# Fitting a minibinder to a bacterial PII-like signaling protein

The binder covers a surface of a bacterial PII-like signaling protein where hydrophobic side chains on beta strands lie beside loops and a short helix that mix aromatic, polar and charged residues.

Target sequence: MNGYQVTFFTQQDRRHHGKPLADWLMLLAGELGLRGATLIPASEGIGHHHRFHSAHFFELADQPLSVVIAVTAEECDRLFDRLKSEDVRIFYIKTAIEFGVLGNESA

Starting minibinder, 71 residues: SRTEKTIIRIVETLFKDPDLGFEMAAQTILQLQAEGKLEDATLLIMIAIAVVNEQATEEELKQAVRDFFNN

Predicted structure:
Amino acid sequence: MNGYQVTFFTQQDRRHHGKPLADWLMLLAGELGLRGATLIPASEGIGHHHRFHSAHFFELADQPLSVVIAVTAEECDRLFDRLKSEDVRIFYIKTAIEFGVLGNESA
Amino acid sequence: SRTEKTIIRIVETLFKDPDLGFEMAAQTILQLQAEGKLEDATLLIMIAIAVVNEQATEEELKQAVRDFFNN
């Protein structure tokens, strides 16, 4: 099985269309019929960020967030085409994924 | 540390050549995660977010990196 995992990185106070950007991405995934979108805090709880206290502008109303979406190539194209039509700027990492059961190795 | 020096170089590159800087950041985040250096990876993620959102200057981010590594 082949596909992509796309991870979008944002922060809680970043907004798009009056919603937190991460929430907007989750809604968009639903609108496009994408298989699974997961909102993942970059750290569980707020205590992980106490090490950034000398750079506290990262800590105020913002927590870093990830939205992880697993897609086929066709779904990925639809997602990015839609994102290009929006006035949104976001950092992402897209990785190819492959999985299977041992005992069926390709040559 | 080597990780601190690498992240400082990525910050500098993000402000000089953003396309290259984000490429370096993405590769380094994945490498740090694979090495189990999850806190270092999170720092670089936050840096990338701050640059995308135009929330910090190059010097503010470099100081944040130094403070994180207690330098």

At the outset, the binder's second helix rests on target Phe91, Ile93 and Thr95. Its third helix crosses the site, with Ile49 against target Phe9, Thr10, Gln11 and Pro64, and its fourth meets target Arg51 and Phe52.

All structures and effects on binding here are computed, not measured, and reflect how a predictive model judges the interface. Each step makes one or more replacements in the current lead, the best binder so far.

## Step 1

What follows from changing glutamate 60 to leucine?

The design ranks higher and becomes the current lead. The glutamate, on the fourth helix, has no lasting partner, whereas leucine rests against target Phe57. Covering that aromatic ring with a nonpolar side chain probably explains the gain.

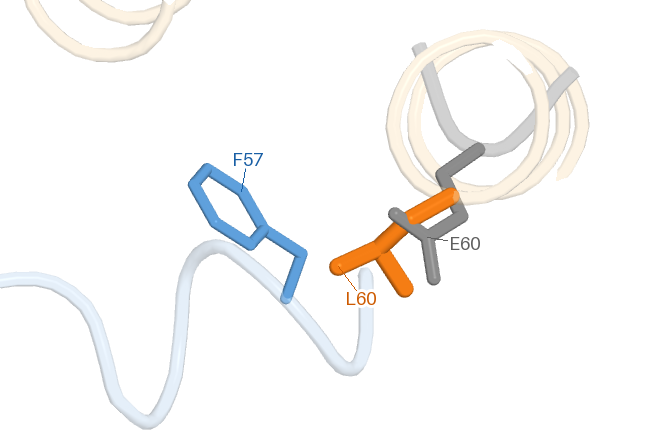
Glutamate 60 to leucine beside target Phe57, with the old side chain gray, the new one orange and the target's residue blue. In every panel, a dashed line is a polar contact in that particular model; the text goes by what most predictions agree on, which may be fewer bonds.

## Step 2

How do threonine 42 to histidine, methionine 46 to arginine and asparagine 53 to aspartate fare together?

They are expected to help, and all are carried forward. On the third helix, His42 keeps threonine's contacts with target Ile46 and Phe52. Where methionine lies against target Phe52 and Phe58, Arg46 meets target Phe57 and Pro64 and hydrogen-bonds to the backbone of target Phe57 and Ala61. Asp53 retains a hydrogen bond to target Gln11 and turns the one to target Arg14 into a salt bridge. Both polar changes are plausible contributors, but neither is tested alone.

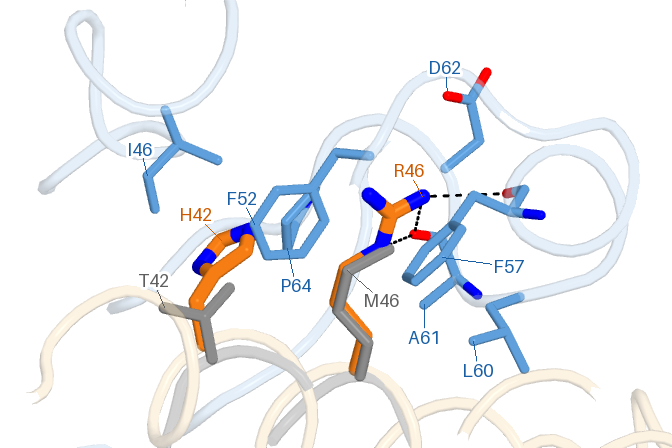
Methionine 46 to arginine and threonine 42 to histidine, with target Ile46, Phe52, Phe57, Ala61 and Pro64.

## Step 3

What does alanine 50 to isoleucine do?

The ranking hardly moves, so the current lead stays. Isoleucine reaches from the third helix onto target Leu60 and Ala61, which alanine only grazes, but the extra packing brings no evident benefit here.

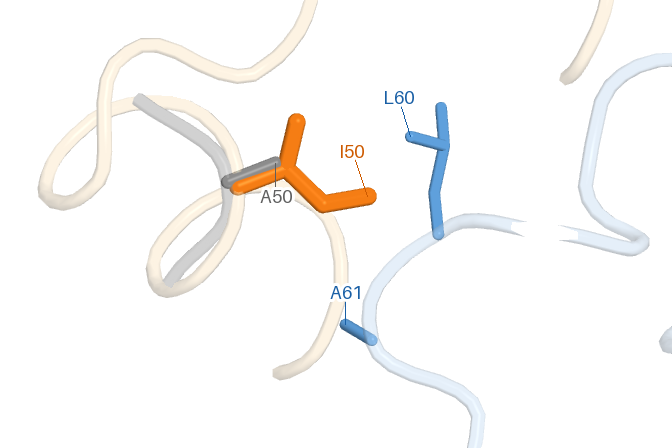
Alanine 50 to isoleucine beside target Leu60 and Ala61.

## Step 4

What comes of leucine 30 to isoleucine, arginine 46 to histidine and alanine 48 to asparagine?

This design ranks far lower and is dropped. His46 still lies against target Phe57 and Pro64 but lacks arginine's hydrogen bonds to the backbone. Asn48 puts a polar amide against target Phe91, and Ile30 loses target Thr95. Any of these could contribute.

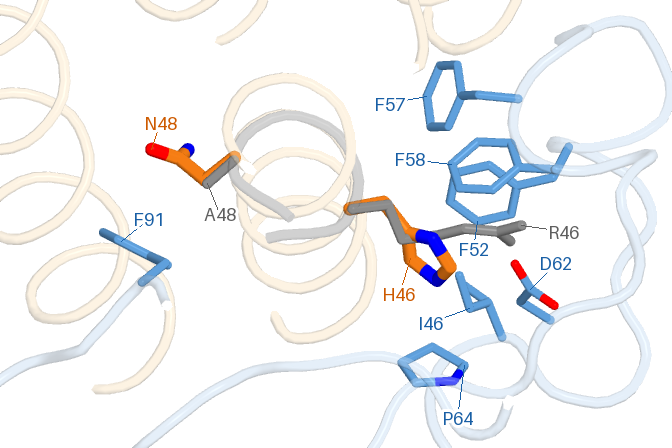
Arginine 46 to histidine and alanine 48 to asparagine, with target Ile46, Phe57, Pro64 and Phe91.

## Step 5

Where do phenylalanine 22 to tyrosine, leucine 30 to alanine and valine 52 to leucine place the design?

It falls far below the current lead. Tyr22 stays on target Phe91, but the short Ala30 gives up target Ile93 and Thr95. Leu52 adds target Ile90 while losing valine's backbone hydrogen bond to target Arg89. A poorer fit along these strands may outweigh the contacts gained elsewhere.

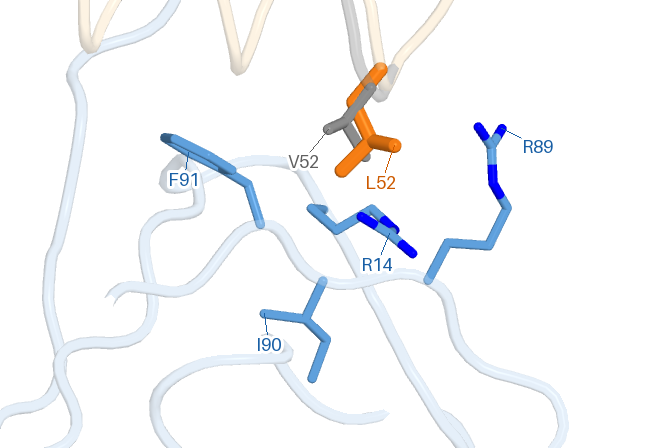
Valine 52 to leucine near target Arg89, Ile90 and Phe91.

## Step 6

What is the effect of leucine 30 to glutamine, histidine 42 to aspartate and glutamate 54 to glycine?

The result is roughly a tie, and the current lead stands. Gln30 still reaches target Ile93 and hydrogen-bonds to target Thr95. Asp42 keeps target Phe52 but loses target Ile46, while the glutamate removed from the binder's loop only brushes target Arg89. These positions seem tolerant, although opposing effects could cancel.

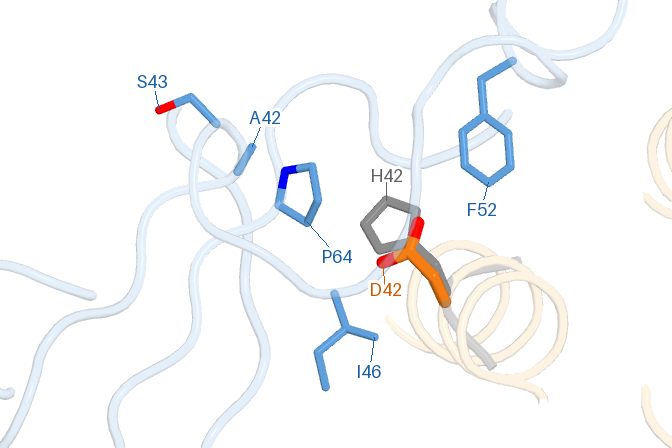
Histidine 42 to aspartate near target Ile46 and Phe52.

## Step 7

How does the design respond to leucine 43 to arginine, isoleucine 45 to tyrosine and phenylalanine 68 to glutamine?

It ranks lower, and the replacements are discarded. Arg43 adds contact with target Phe52, and Tyr45 with target Ala42. Gln68 hydrogen-bonds to the backbone of target Arg51 but no longer covers target Phe57. Each replacement puts a polar group beside target phenylalanines, which may suit them less well.

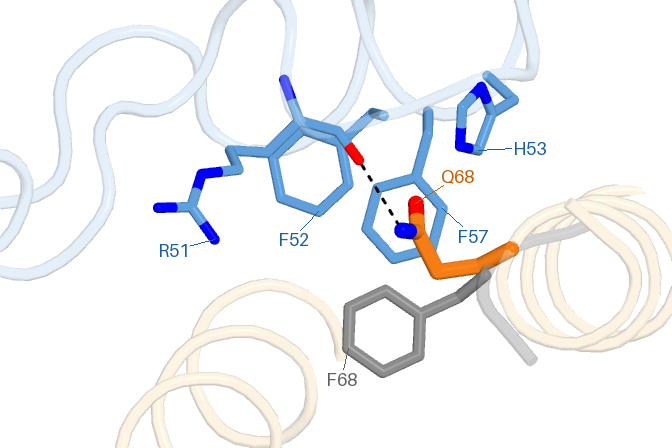
Phenylalanine 68 to glutamine beside target Arg51, Phe52 and Phe57.

## Step 8

What happens with alanine 26 to valine, isoleucine 29 to histidine and valine 52 to methionine?

The set is expected to hurt greatly and is not kept. On the second helix, Val26 retains target Phe91 and Ile93, but the more polar His29 loses that phenylalanine. Met52 preserves the backbone bond to target Arg89 and adds target Ile90. Extra bulk may disturb the binder's seating, since its Arg46 also loses the bond to target Ala61 and its Ile49 leaves target Thr10.

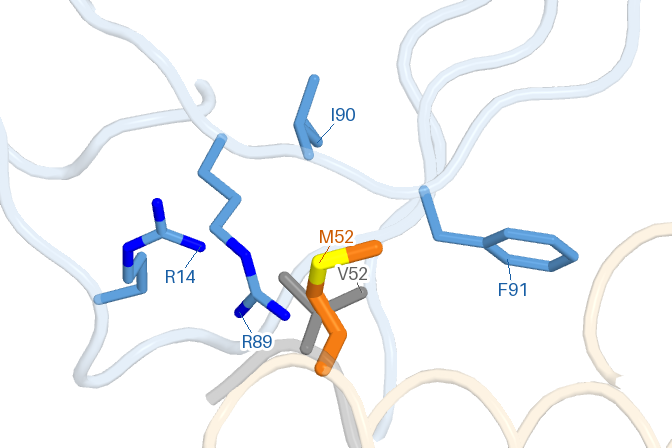
Valine 52 to methionine near target Arg89, Ile90 and Phe91.

## Step 9

How does alanine 64 to threonine compare?

It ranks about level, so alanine stays. Threonine, on the fourth helix, turns a glancing approach to target Phe57 into steady packing, yet the closer contact does not translate into a better ranking.

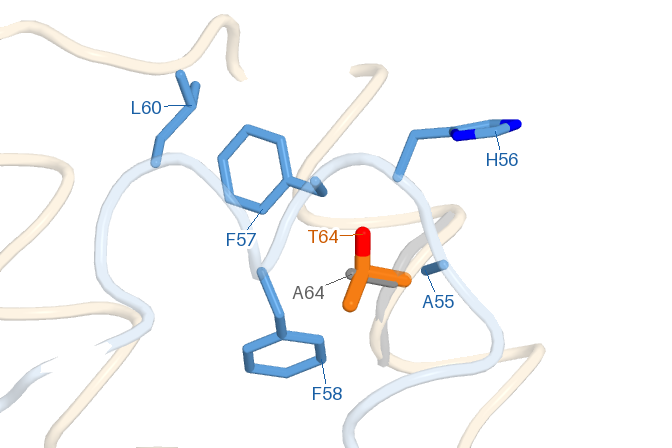
Alanine 64 to threonine beside target His56, Phe57 and Leu60.

## Step 10

What results from leucine 30 to phenylalanine?

The design ranks lower, and leucine remains. Leucine lies on target Ile93 and Thr95, whereas the ring merely skims the threonine. Binder Val52 also loses target Phe91. A rigid aromatic group apparently fits this spot poorly despite being hydrophobic.

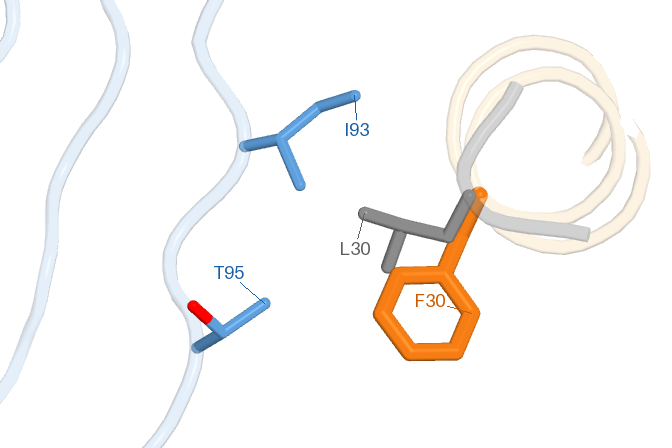
Leucine 30 to phenylalanine beside target Ile93 and Thr95.

## Step 11

What do leucine 30 to isoleucine, leucine 60 to phenylalanine and phenylalanine 68 to leucine do together?

They are expected to hurt, and none is retained. Ile30 loses target Thr95, while Phe60 keeps target Glu59, the leucine's neighbor in the current lead, and adds target Leu60. Leu68 holds target Phe57 but gives up target Arg51 and Phe52, and binder Glu39 loses its salt bridge to that arginine. All the replacements are nonpolar, which points to shape as the likely problem.

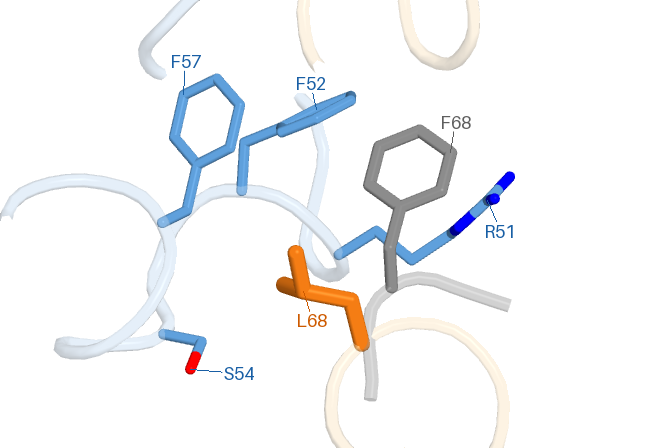
Phenylalanine 68 to leucine near target Arg51, Phe52 and Phe57.

## Step 12

How do phenylalanine 22 to proline, glutamate 39 to glutamine and isoleucine 49 to phenylalanine fare?

The design ranks far lower and is set aside. It cannot be placed reliably on the target, so there are no new contacts to read. Possible causes include crowding where Ile49 sits against target Phe9 through Gln11, removal of the ring that meets target Phe91, and loss of the charge paired with target Arg51.

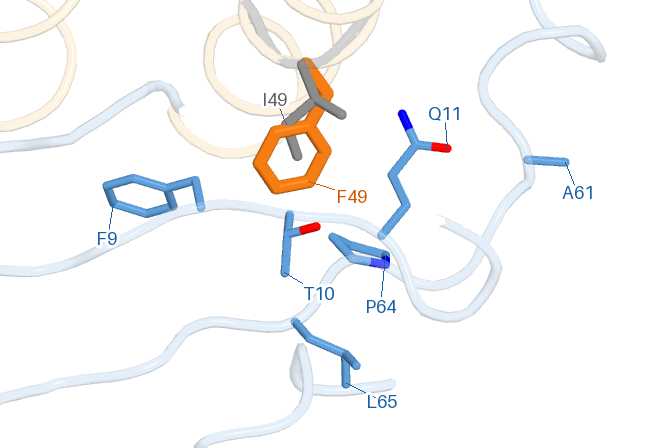
Isoleucine 49 to phenylalanine with target Phe9, Thr10, Gln11 and Ala61.

## Step 13

What follows from leucine 43 to phenylalanine, alanine 50 to isoleucine and glutamine 63 to glutamate?

This combination ranks higher and becomes the current lead. Phe43 spans target Phe52 and Phe57, where leucine meets only the latter, and Ile50 covers target Phe57, Leu60 and Ala61. Glu63 gives up glutamine's contact with target His56. Elsewhere, binder Arg46 gains a hydrogen bond to the backbone of target Phe58 and binder Asp67 bonds to target His53, though polar links to target Arg51 disappear. Fuller packing around target Phe57 may be responsible. Ile50 alone makes no clear difference in step 3, so the gain seems to need at least one of its companions.

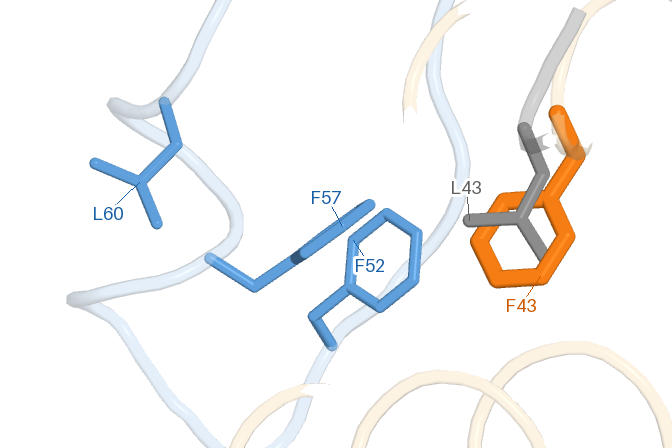
Leucine 43 to phenylalanine among target Phe52, Phe57 and Leu60.

## Step 14

What does leucine 30 to methionine do?

Little change is expected, and leucine is kept. Both side chains rest on target Ile93, and flexible methionine probably adapts to the space as phenylalanine does not.

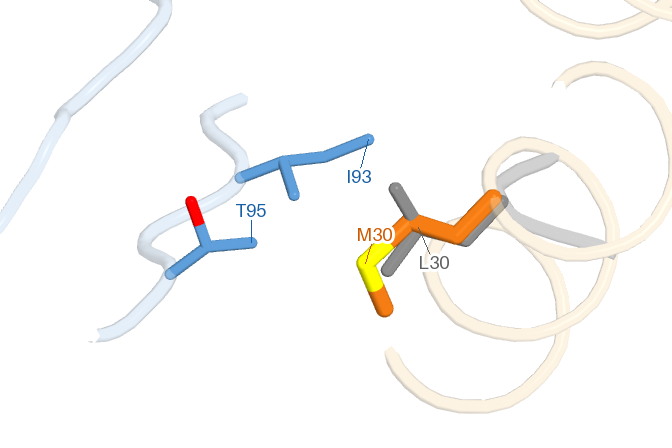
Leucine 30 to methionine beside target Ile93 and Thr95.

## Step 15

Where do glutamate 39 to glutamine, arginine 46 to glutamine and glutamate 63 to aspartate place the design?

It ranks far below the current lead. Binder positions 39 and 63 have only marginal contacts to lose. Gln46 touches target Ala61 and Pro64 but lacks arginine's hydrogen bonds to the backbone of target Phe57, Phe58, Leu60 and Ala61. Binder Asp67 also loses its bonds to target His53. Removing arginine is the likeliest cause, though it is not isolated.

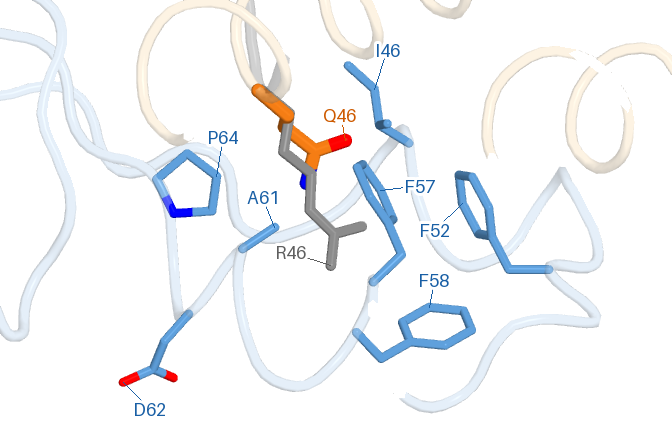
Arginine 46 to glutamine with target Phe57, Phe58, Ala61 and Pro64.

## Step 16

What comes of phenylalanine 22 to proline, isoleucine 50 to leucine and aspartate 67 to glutamate?

They are expected to hurt badly, so the current lead holds. Pro22 still meets target Phe91, though proline can strain a helix. Leu50 keeps only target Ala61, and the longer Glu67 bonds to target Ser54 instead of His53. Binder Arg46 also loses much of its hold on the target backbone, suggesting that the disturbance spreads.

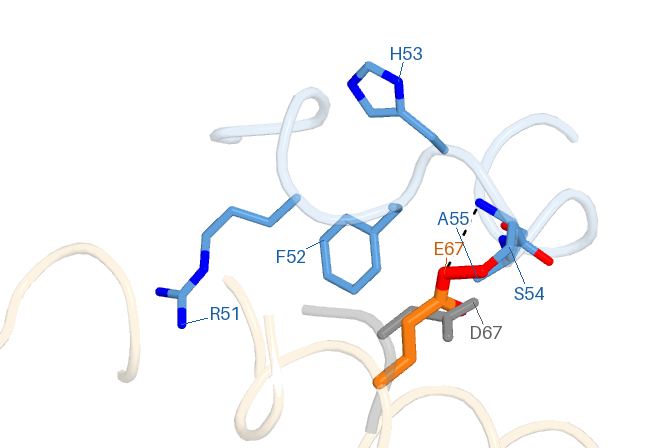
Aspartate 67 to glutamate near target His53 and Ser54.

## Step 17

How does leucine 60 to glutamine compare?

It ranks far lower, and leucine stays. Leucine covers target His56 and Phe57, while glutamine scarcely reaches the histidine, and binder Asp67 comes away from target His53. Together with step 1, this suggests that nonpolar packing here helps seat the fourth helix.

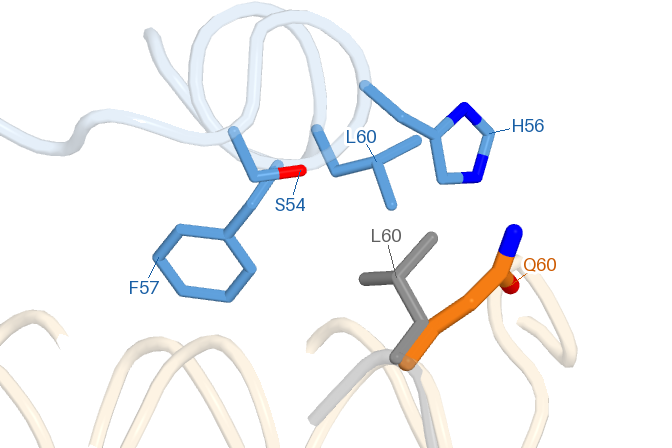
Leucine 60 to glutamine beside target His56 and Phe57.

## Step 18

What is the effect of leucine 61 to tyrosine?

The ranking drops sharply, and the replacement is rejected. Tyrosine touches target Phe57 as leucine does, but the binder shifts, and its Phe43 and Arg46 both lose that residue. The larger side chain probably pushes them away.

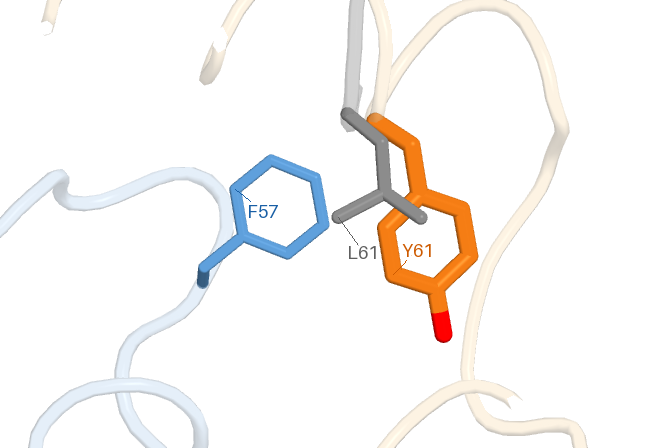
Leucine 61 to tyrosine beside target Phe57.

## Step 19

What happens with histidine 42 to isoleucine, valine 52 to tyrosine and glutamine 55 to leucine?

The design ranks far lower and is not adopted. Its placement is too uncertain for contacts to explain the result. In the current lead, His42 meets target Ile46, Val52 fits against target Arg89 and Phe91, and Gln55 hydrogen-bonds to target Gln11. Tyrosine may be too large for valine's place, and leucine's side chain cannot supply glutamine's bond.

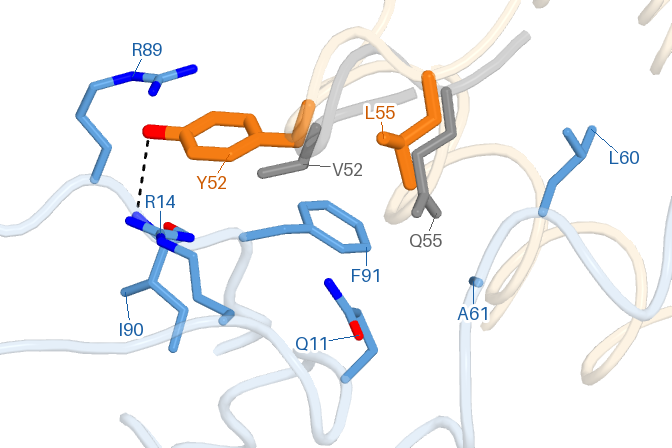
Valine 52 to tyrosine and glutamine 55 to leucine, with target Gln11, Leu60, Arg89 and Phe91.

## What the predictions favor

The best design is that of step 13, which also carries the replacements from steps 1 and 2 and ranks far higher than the start.

Final sequence: SRTEKTIIRIVETLFKDPDLGFEMAAQTILQLQAEGKLEDAHFLIRIAIIVVDEQATEELLKEAVRDFFNN

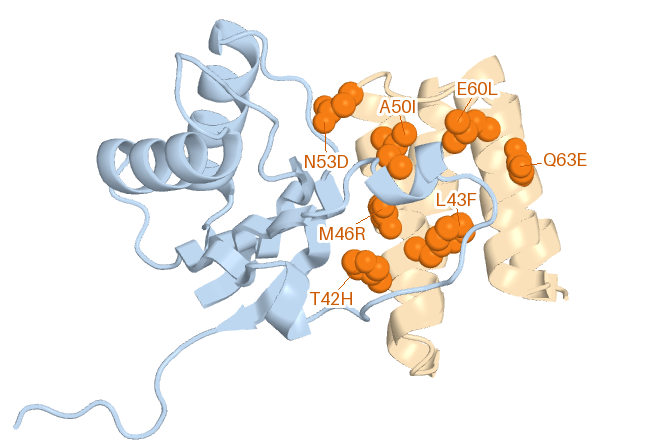
The final complex, with the target pale blue, the binder pale orange and side chains that differ from the start as orange spheres.

The predictions favor a close nonpolar fit around target Phe57, supplied in the confidently modelled final interface by binder Phe43, Ile50, Leu60, Leu61 and Ala64. Single replacements give the clearest evidence: leucine outranks glutamate and glutamine at binder position 60, and tyrosine at 61.

On the strands, the favored design sets Phe22, Ala26, Ile29, Ala48 and Val52 around target Phe91, and Ile45 and Ile49 on target Phe9. Binder position 30 accepts leucine or methionine more readily than phenylalanine.

The favored polar residues have specific partners: binder Arg46 with the target backbone between Phe57 and Ala61, Asp53 with target Arg14 and Gln11, Gln55 with target Gln11, and Asp67 with target His53. Support for these comes from combined replacements and is less direct.

For predicted binding, it is best to avoid polar side chains at binder position 60 and aromatic bulk at 30 or 61. More tentatively, the predictions discourage replacing Arg46, enlarging Ile49 or Val52, and putting proline at position 22.